The target is a DUF397 domain-containing protein.

Target sequence: MEYIKSQPQSQPRTRKQSRTRVYNGMPARELGSEGWHKPWSGGNGGNCLEAMKLADGRIAVRQSTDPDGPALIYTPDEMNAFIQGAKAGVADFLLS

Starting binder sequence: SKEEIAEETMKVLQEIVEEAERKEGNKDTVSTLKFLVMIVIFILSSGKLELGFSAARAADVYLQVKLGKVAPKRIERLKELLEEAQ

Modelled complex:
Amino acid sequence: MEYIKSQPQSQPRTRKQSRTRVYNGMPARELGSEGWHKPWSGGNGGNCLEAMKLADGRIAVRQSTDPDGPALIYTPDEMNAFIQGAKAGVADFLLS
Amino acid sequence: SKEEIAEETMKVLQEIVEEAERKEGNKDTVSTLKFLVMIVIFILSSGKLELGFSAARAADVYLQVKLGKVAPKRIERLKELLEEAQ
């Protein structure tokens, strides 16, 4: 386990981040630049979205080419429903 | 019924995507919108209507911020549907 930098890490952006209200549409840069992933990118074509798991379990999503734009905040239930629907093929009719 | 609202919501979102494909010049913005709409359609098509309406409200925020000038009448219709779904 890595020490929180503040103990020296007591002022780290993680602690400051915990004071910022997380809301749908907030500027994505306020969530920080670390922890964003491209889970739907196969290496090139999925440059539309990045996702970050928040400390409270919610998922923030941003347009990867607009990191200062709005972050969209999804609950774990919403993201799970999306993922499970995709695995079950409920929207496979869209592939033709 | 909420099933009927869900079907109309998916239809309106699809129409917004089509309008954005014709009018929005930023390819990354259009691709992002398509993905966000796909999230909503997957959830609503799974029958999880309340979760789908919640995801649609997130997509609505993106639309207002990034695409507010592209399909204003359809975006307003989307808001009406989401309010009716509450």

All structures and binding effects described here are predicted by computation, and none has been measured in a laboratory.

Round 1 makes the binder edits F35V, A58D and K66Y. In the starting design, our first baseline, F35 lies against target W40, C48, L49 and F82, A58 touches target Y74, and K66 forms a salt bridge with target D66 while resting on P70. Predicted affinity decreases sharply, and the variant has no reliable placement on the target. Valine may underfill a hydrophobic patch, aspartate may sit poorly beside an aromatic ring, and tyrosine cannot keep a salt bridge, but these effects cannot be separated.

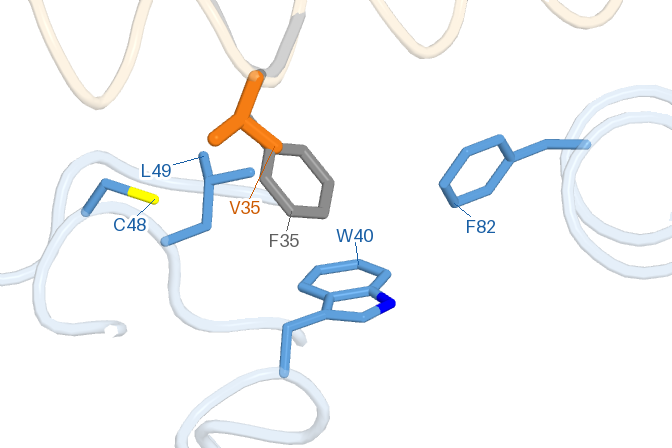
F35V, overlaid on the baseline's pose near target W40, C48, L49 and F82, with the old side chain gray, the new one orange and target residues blue. These views use one predicted model apiece and draw its polar contacts as dashes; the description keeps to bonds found in a majority of the models.

Round 2 tries S46R on the starting design, where the serine only grazes target A81, G85 and V90. The edit decreases predicted affinity and leaves the binding geometry uncertain. Arginine may be too long and polar for this close approach to a target helix.

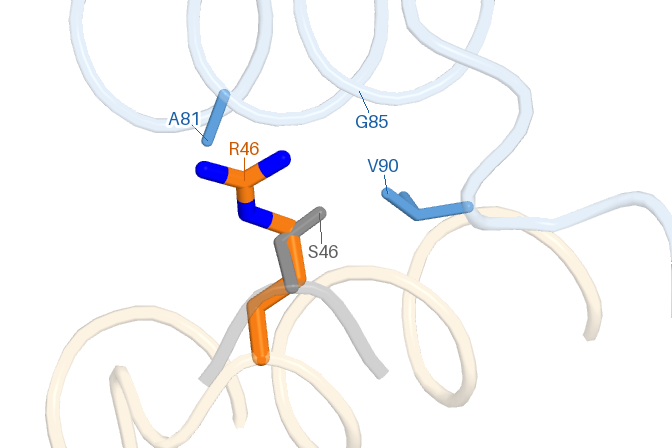
S46R beside target A81, G85 and V90.

In round 3, Y62R replaces a tyrosine in the binder's third helix that hydrogen-bonds to target Q63 and leans on L72. Predicted affinity decreases. The new contacts are unresolved, but arginine, though able to hydrogen-bond, probably covers the leucine less well than a ring does.

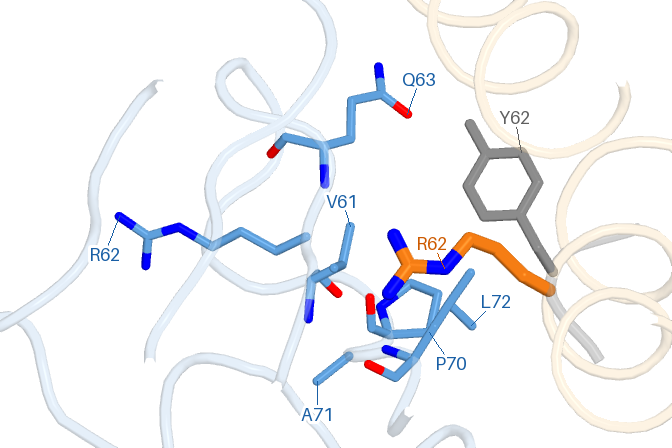
Y62R, overlaid on the baseline's pose, with target Q63, P70 and L72.

Round 4 makes V65P further along that helix, where valine touches target P70. The result is a decrease in predicted affinity, with no trustworthy model of the complex. Proline lacks the backbone hydrogen-bond donor a helix uses, so it may distort this stretch.

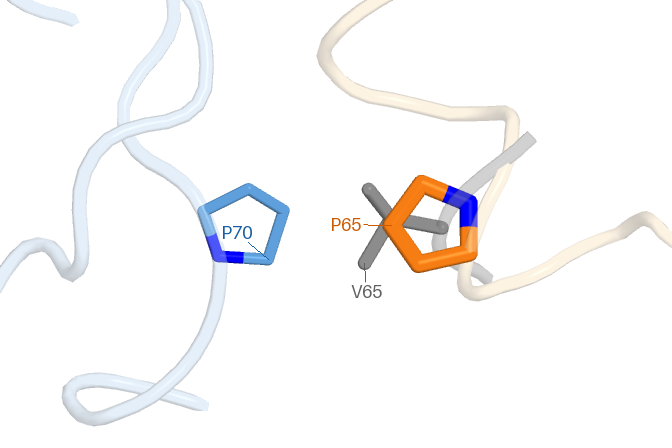
V65P, overlaid on the baseline's pose, next to target P70.

Round 5 turns to the binder's second helix with D28E. The aspartate rests against target T65 and hydrogen-bonds to it. Predicted affinity decreases, and the glutamate cannot be placed with confidence. Since the charge is unchanged, the extra carbon may put the carboxylate out of position for that bond.

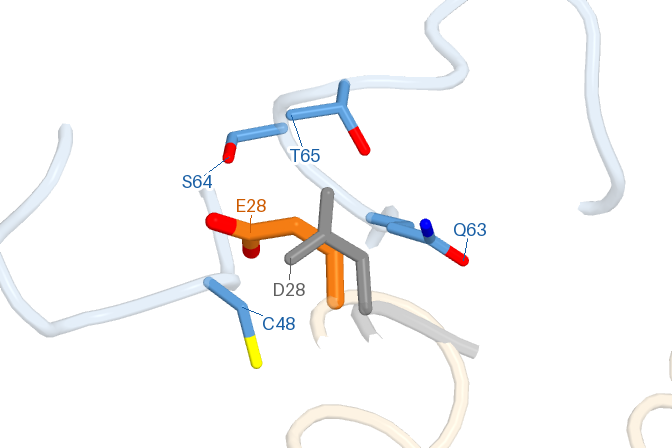
D28E near target C48, Q63, S64 and T65.

Round 6 combines L36I, I43V and V61S. Binder L36 touches target L72, I43 meets target E78, A81 and F82, and binder V61 touches target N24. A large decrease in predicted affinity follows, without a dependable pose. Altered branching at 36 and smaller side chains at 43 and 61 could together loosen the packing.

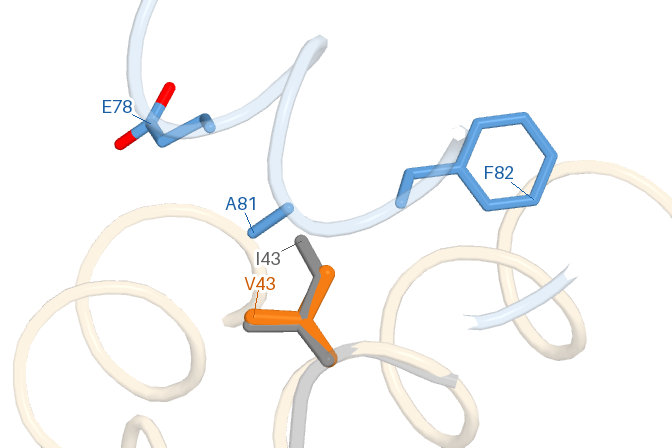
I43V, overlaid on the baseline's pose, with target E78, A81 and F82.

Round 7 tests Y62W, again replacing the tyrosine that contacts target Q63 and L72. Predicted affinity decreases, and the new ring's contacts are uncertain. With both arginine and tryptophan falling short, the site seems to suit tyrosine's particular ring size and hydroxyl position.

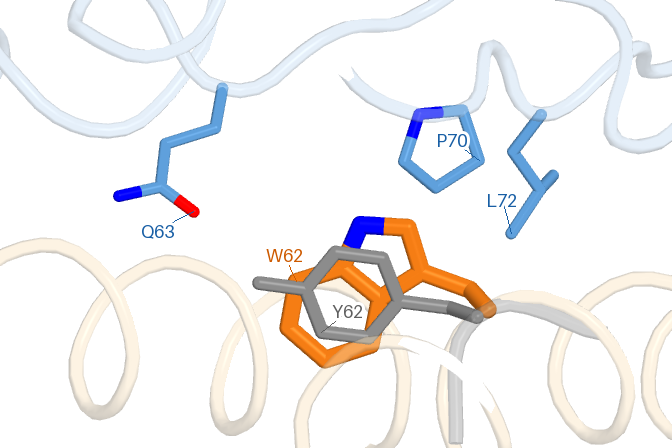
Y62W among target Q63, P70 and L72.

Round 8 introduces T32L, I41Y and L51N. T32 hydrogen-bonds to the backbone of target C48 and touches L49 and Q63, I41 just brushes target L94, and L51 lies along target D77 and E78. Together the edits decrease predicted affinity. No clear binding arrangement emerges; losing the threonine hydroxyl is one possible cost, though either other edit could contribute.

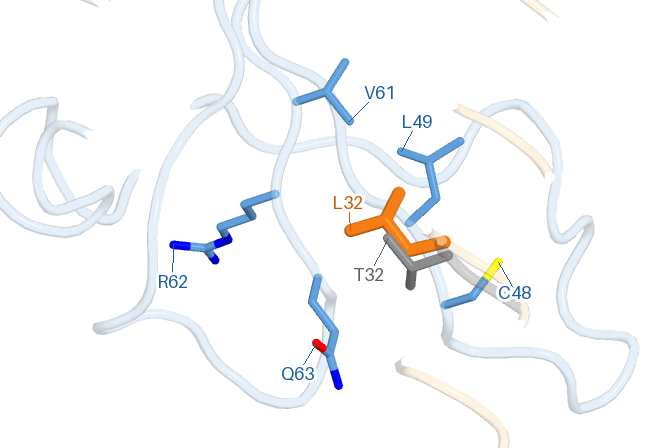
T32L beside target C48, L49 and Q63.

Round 9 makes F42V, still on the starting design. This second-helix phenylalanine contacts target F82, A86 and A91. Predicted affinity increases greatly, and F42V is carried into the new baseline. Valine keeps target F82 and A86 and trades A91 for G85, while binder D28 picks up target C48. Glycine and alanine make a shallow surface, so a compact side chain probably lets the helices settle together more comfortably.

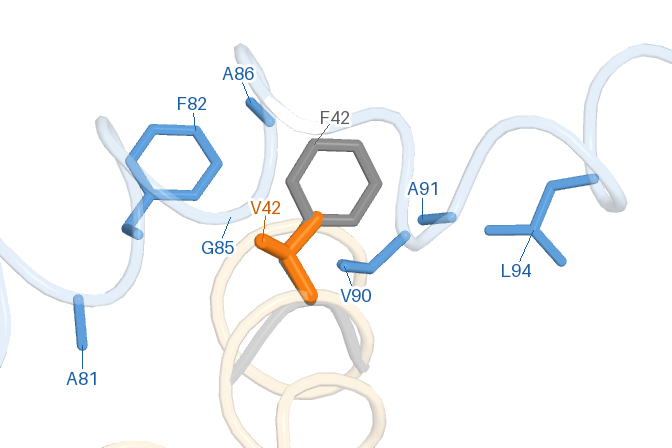
F42V facing target F82, G85, A86 and A91.

Round 10 adds M38F, S45E and A58K, at positions that touch target F82, V90 and Y74, respectively. Predicted affinity increases, and all three edits join the baseline. F38 keeps target F82 and adds L94, and E45 keeps target V90 and adds F93. K58 lies along target N24, I73 and Y74, hydrogen-bonds to the I73 backbone and forms a salt bridge with E78, while binder V61 loses target N24. Broader hydrophobic coverage and the new charge pair are both plausible reasons, but no edit is tested alone.

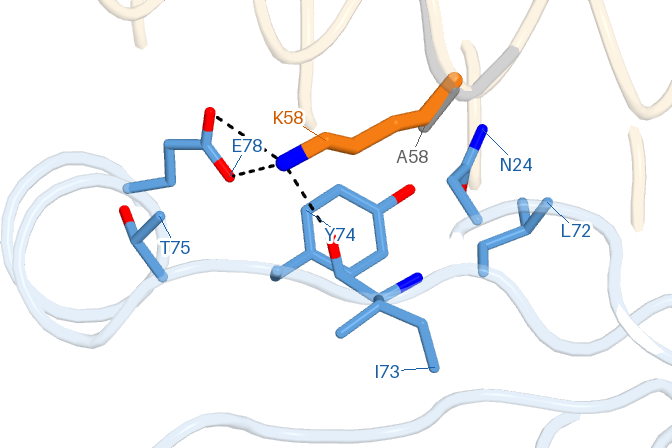
A58K with target N24, I73, Y74 and E78.

Round 11 applies T32N, V42Y and K48W. In the baseline, T32 touches target L49 and Q63, V42 sits on target F82, G85 and A86, and K48, in a binder loop, scarcely reaches target A81. Here predicted affinity decreases steeply. N32 adds target C48 and a hydrogen bond to Q63, and W48 rests on target A81. Y42, however, contacts target G85 and V90, leaving F82 and A86. Binder F38 also loses target F82, and K66 loses target P70. The tyrosine may wedge the helices apart, which would agree with round 9, although it is not isolated here.

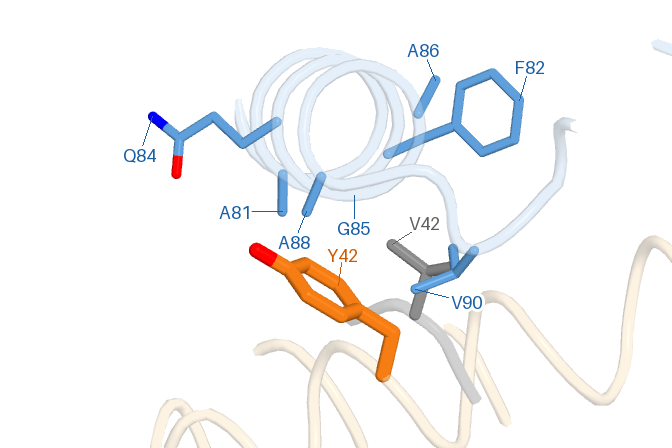
V42Y near target F82, G85, A86 and V90.

Round 12 groups S31L, K48M and L51N. S31 skims target G46 and C48, K48 skims target A81, and L51 contacts target D77 and E78. The combination decreases predicted affinity. L31 remains marginal and M48 settles on target A81, but N51 loses target D77 and binder D28 loses target C48. Leucine at 51 may cover the carbon portions of the acidic side chains better than asparagine can.

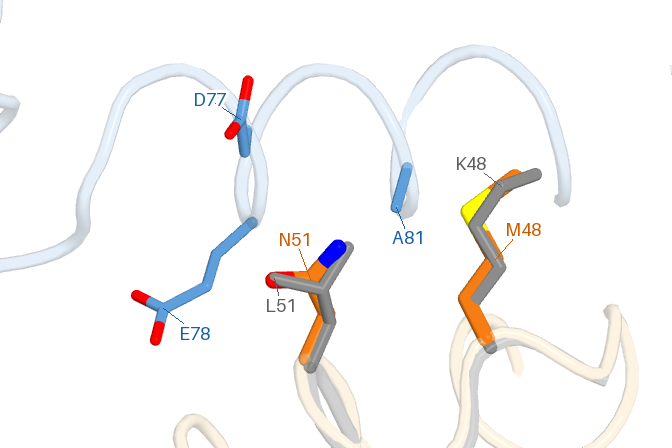
L51N and K48M beside target D77, E78 and A81.

In round 13, I39Y replaces a second-helix isoleucine nestled against target Y74 and F82. Predicted affinity decreases by a wide margin. The tyrosine keeps target F82 but exchanges Y74 for M79, suggesting that a long, polar-tipped ring cannot occupy the hydrophobic space that isoleucine fills.

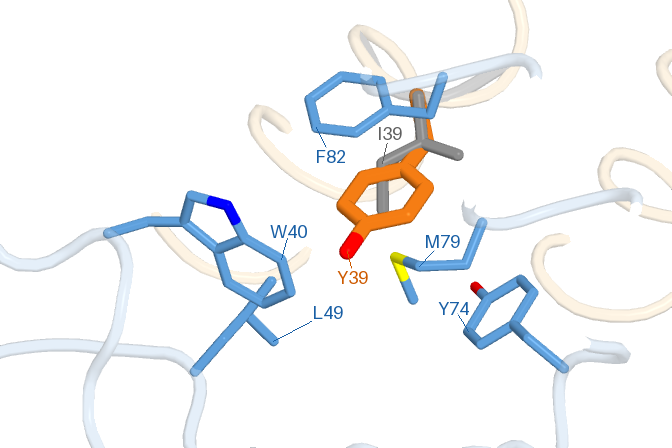
I39Y among target Y74, M79 and F82.

Round 14 brings T32I, I43V and K48T. T32 contacts target L49 and Q63, I43 contacts target E78, A81 and F82, and K48 lies at the edge of target A81. Predicted affinity decreases. I32 adds target C48, V43 loses target E78, and T48 makes no lasting contact. Elsewhere, gains include a hydrogen bond from binder S46 to the target A81 backbone, while D28 loses its packing against target T65 and E45 loses target F93. The shorter side chain at 43 may contribute, but these mixed changes give no clear explanation.

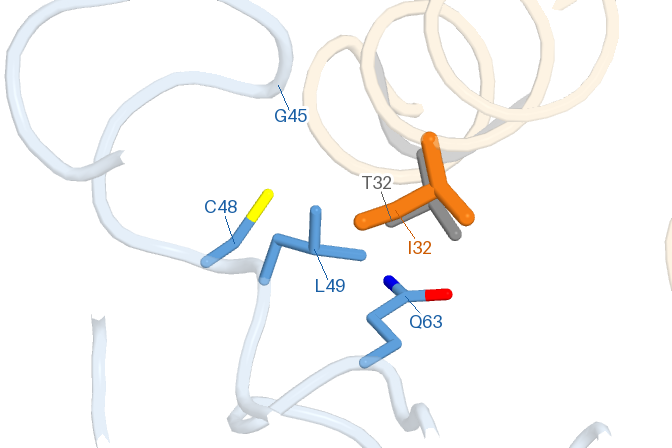
T32I near target G45, C48, L49 and Q63.

Round 15 makes S31K, where serine lightly brushes target G46 and C48. Predicted affinity is essentially unchanged, so the baseline stays. K31 contacts target C48 as binder D28 lets go of it, F35 adds target N44 and G45, and F38 adds target L95. Position 31 may be peripheral enough to tolerate lysine, and the extra contacts bring no evident benefit.

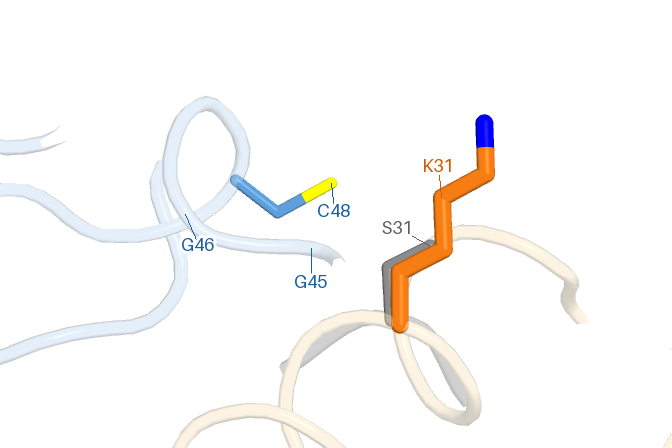
S31K beside target G45, G46 and C48.

Round 16 tries I43F at the isoleucine facing target E78, A81 and F82. This edit decreases predicted affinity. Phenylalanine keeps those partners, and binder F38, I41 and K58 gain contacts, but L51 comes away from target D77 and E78. The larger ring probably disturbs the seating of the binder's neighboring third helix.

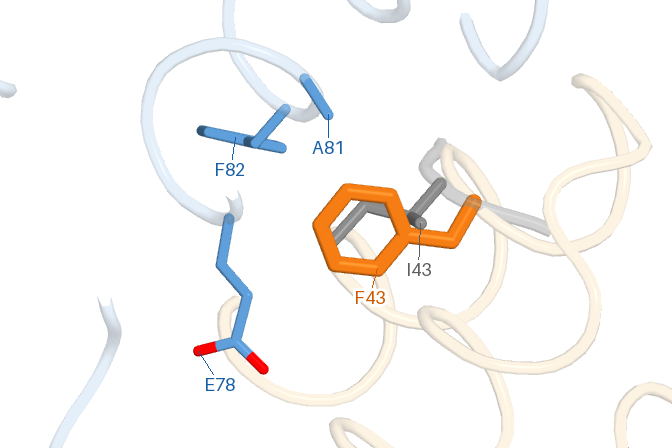
I43F against target E78, A81 and F82.

Round 17 combines V42L, L51N and S54K. V42 rests on target F82, G85 and A86, L51 touches target D77 and E78, and S54 hydrogen-bonds to that same E78. Predicted affinity decreases. L42 adds target A91 and N51 keeps both neighbors, while K54 touches target E78 without the hydrogen bond. The backbone of binder A55 bonds to that glutamate instead, but I41, E45 and K58 lose packing against target L94, V90 and I73, respectively. Added bulk at 42 or 54 may shift the interface, though the cause cannot be assigned.

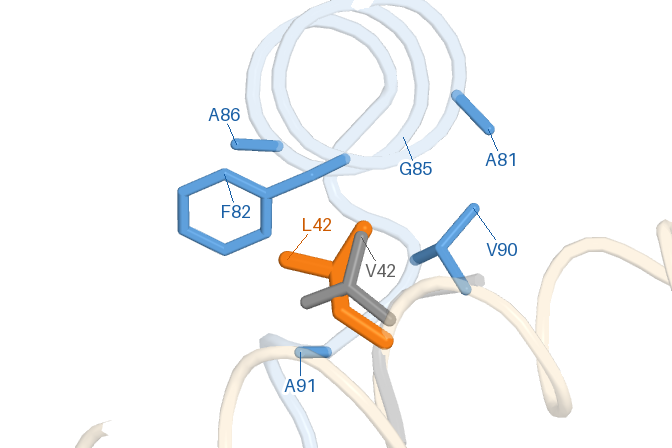
V42L facing target F82, G85, A86 and A91.

The best design overall is the round 10 variant, carrying M38F, F42V, S45E and A58K. Its predicted affinity is far above that of the starting design, and its interface is modelled with confidence.

Best binder sequence: SKEEIAEETMKVLQEIVEEAERKEGNKDTVSTLKFLVFIVIVILESGKLELGFSAARKADVYLQVKLGKVAPKRIERLKELLEEAQ

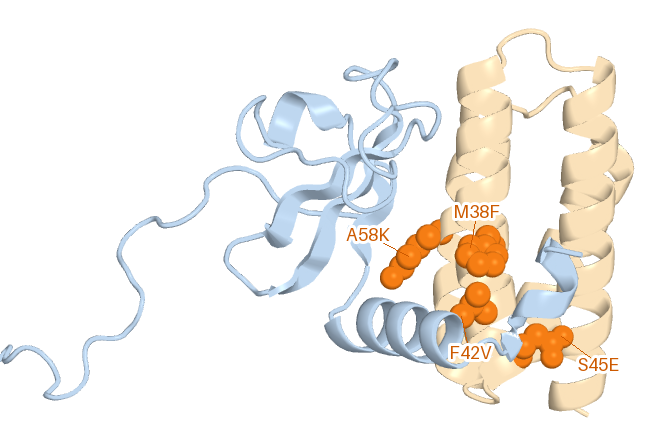
The whole complex, with the target pale blue, the binder pale orange and the side chains changed by M38F, F42V, S45E and A58K as orange spheres.

For this target, the predictions favor a binder helix with closely fitted hydrophobic side chains around target F82, supplied by F35, F38, I39, V42 and I43. The clearest size preferences are compact valine at binder position 42, opposite target G85 and A86, and isoleucine at 39 and 43. Aromatic rings fare worse at all three. The best design does have phenylalanines at 35, toward target W40 and L49, and at 38, toward target L94, although neither position is tested alone.

Around that core, the predictions favor polar groups of the right reach: aspartate at binder 28 for target T65, and tyrosine at 62 for target Q63 and L72. Grouped edits give more tentative support to threonine at binder 32, glutamate at 45, and leucine at 51, serine at 54 and lysine at 58 surrounding target E78. Beyond extra bulk at binder 39, 42 and 43, the changes to avoid are arginine at 46, proline in the helix at 65, and glutamate at 28 or tryptophan at 62, which look conservative but lower predicted affinity.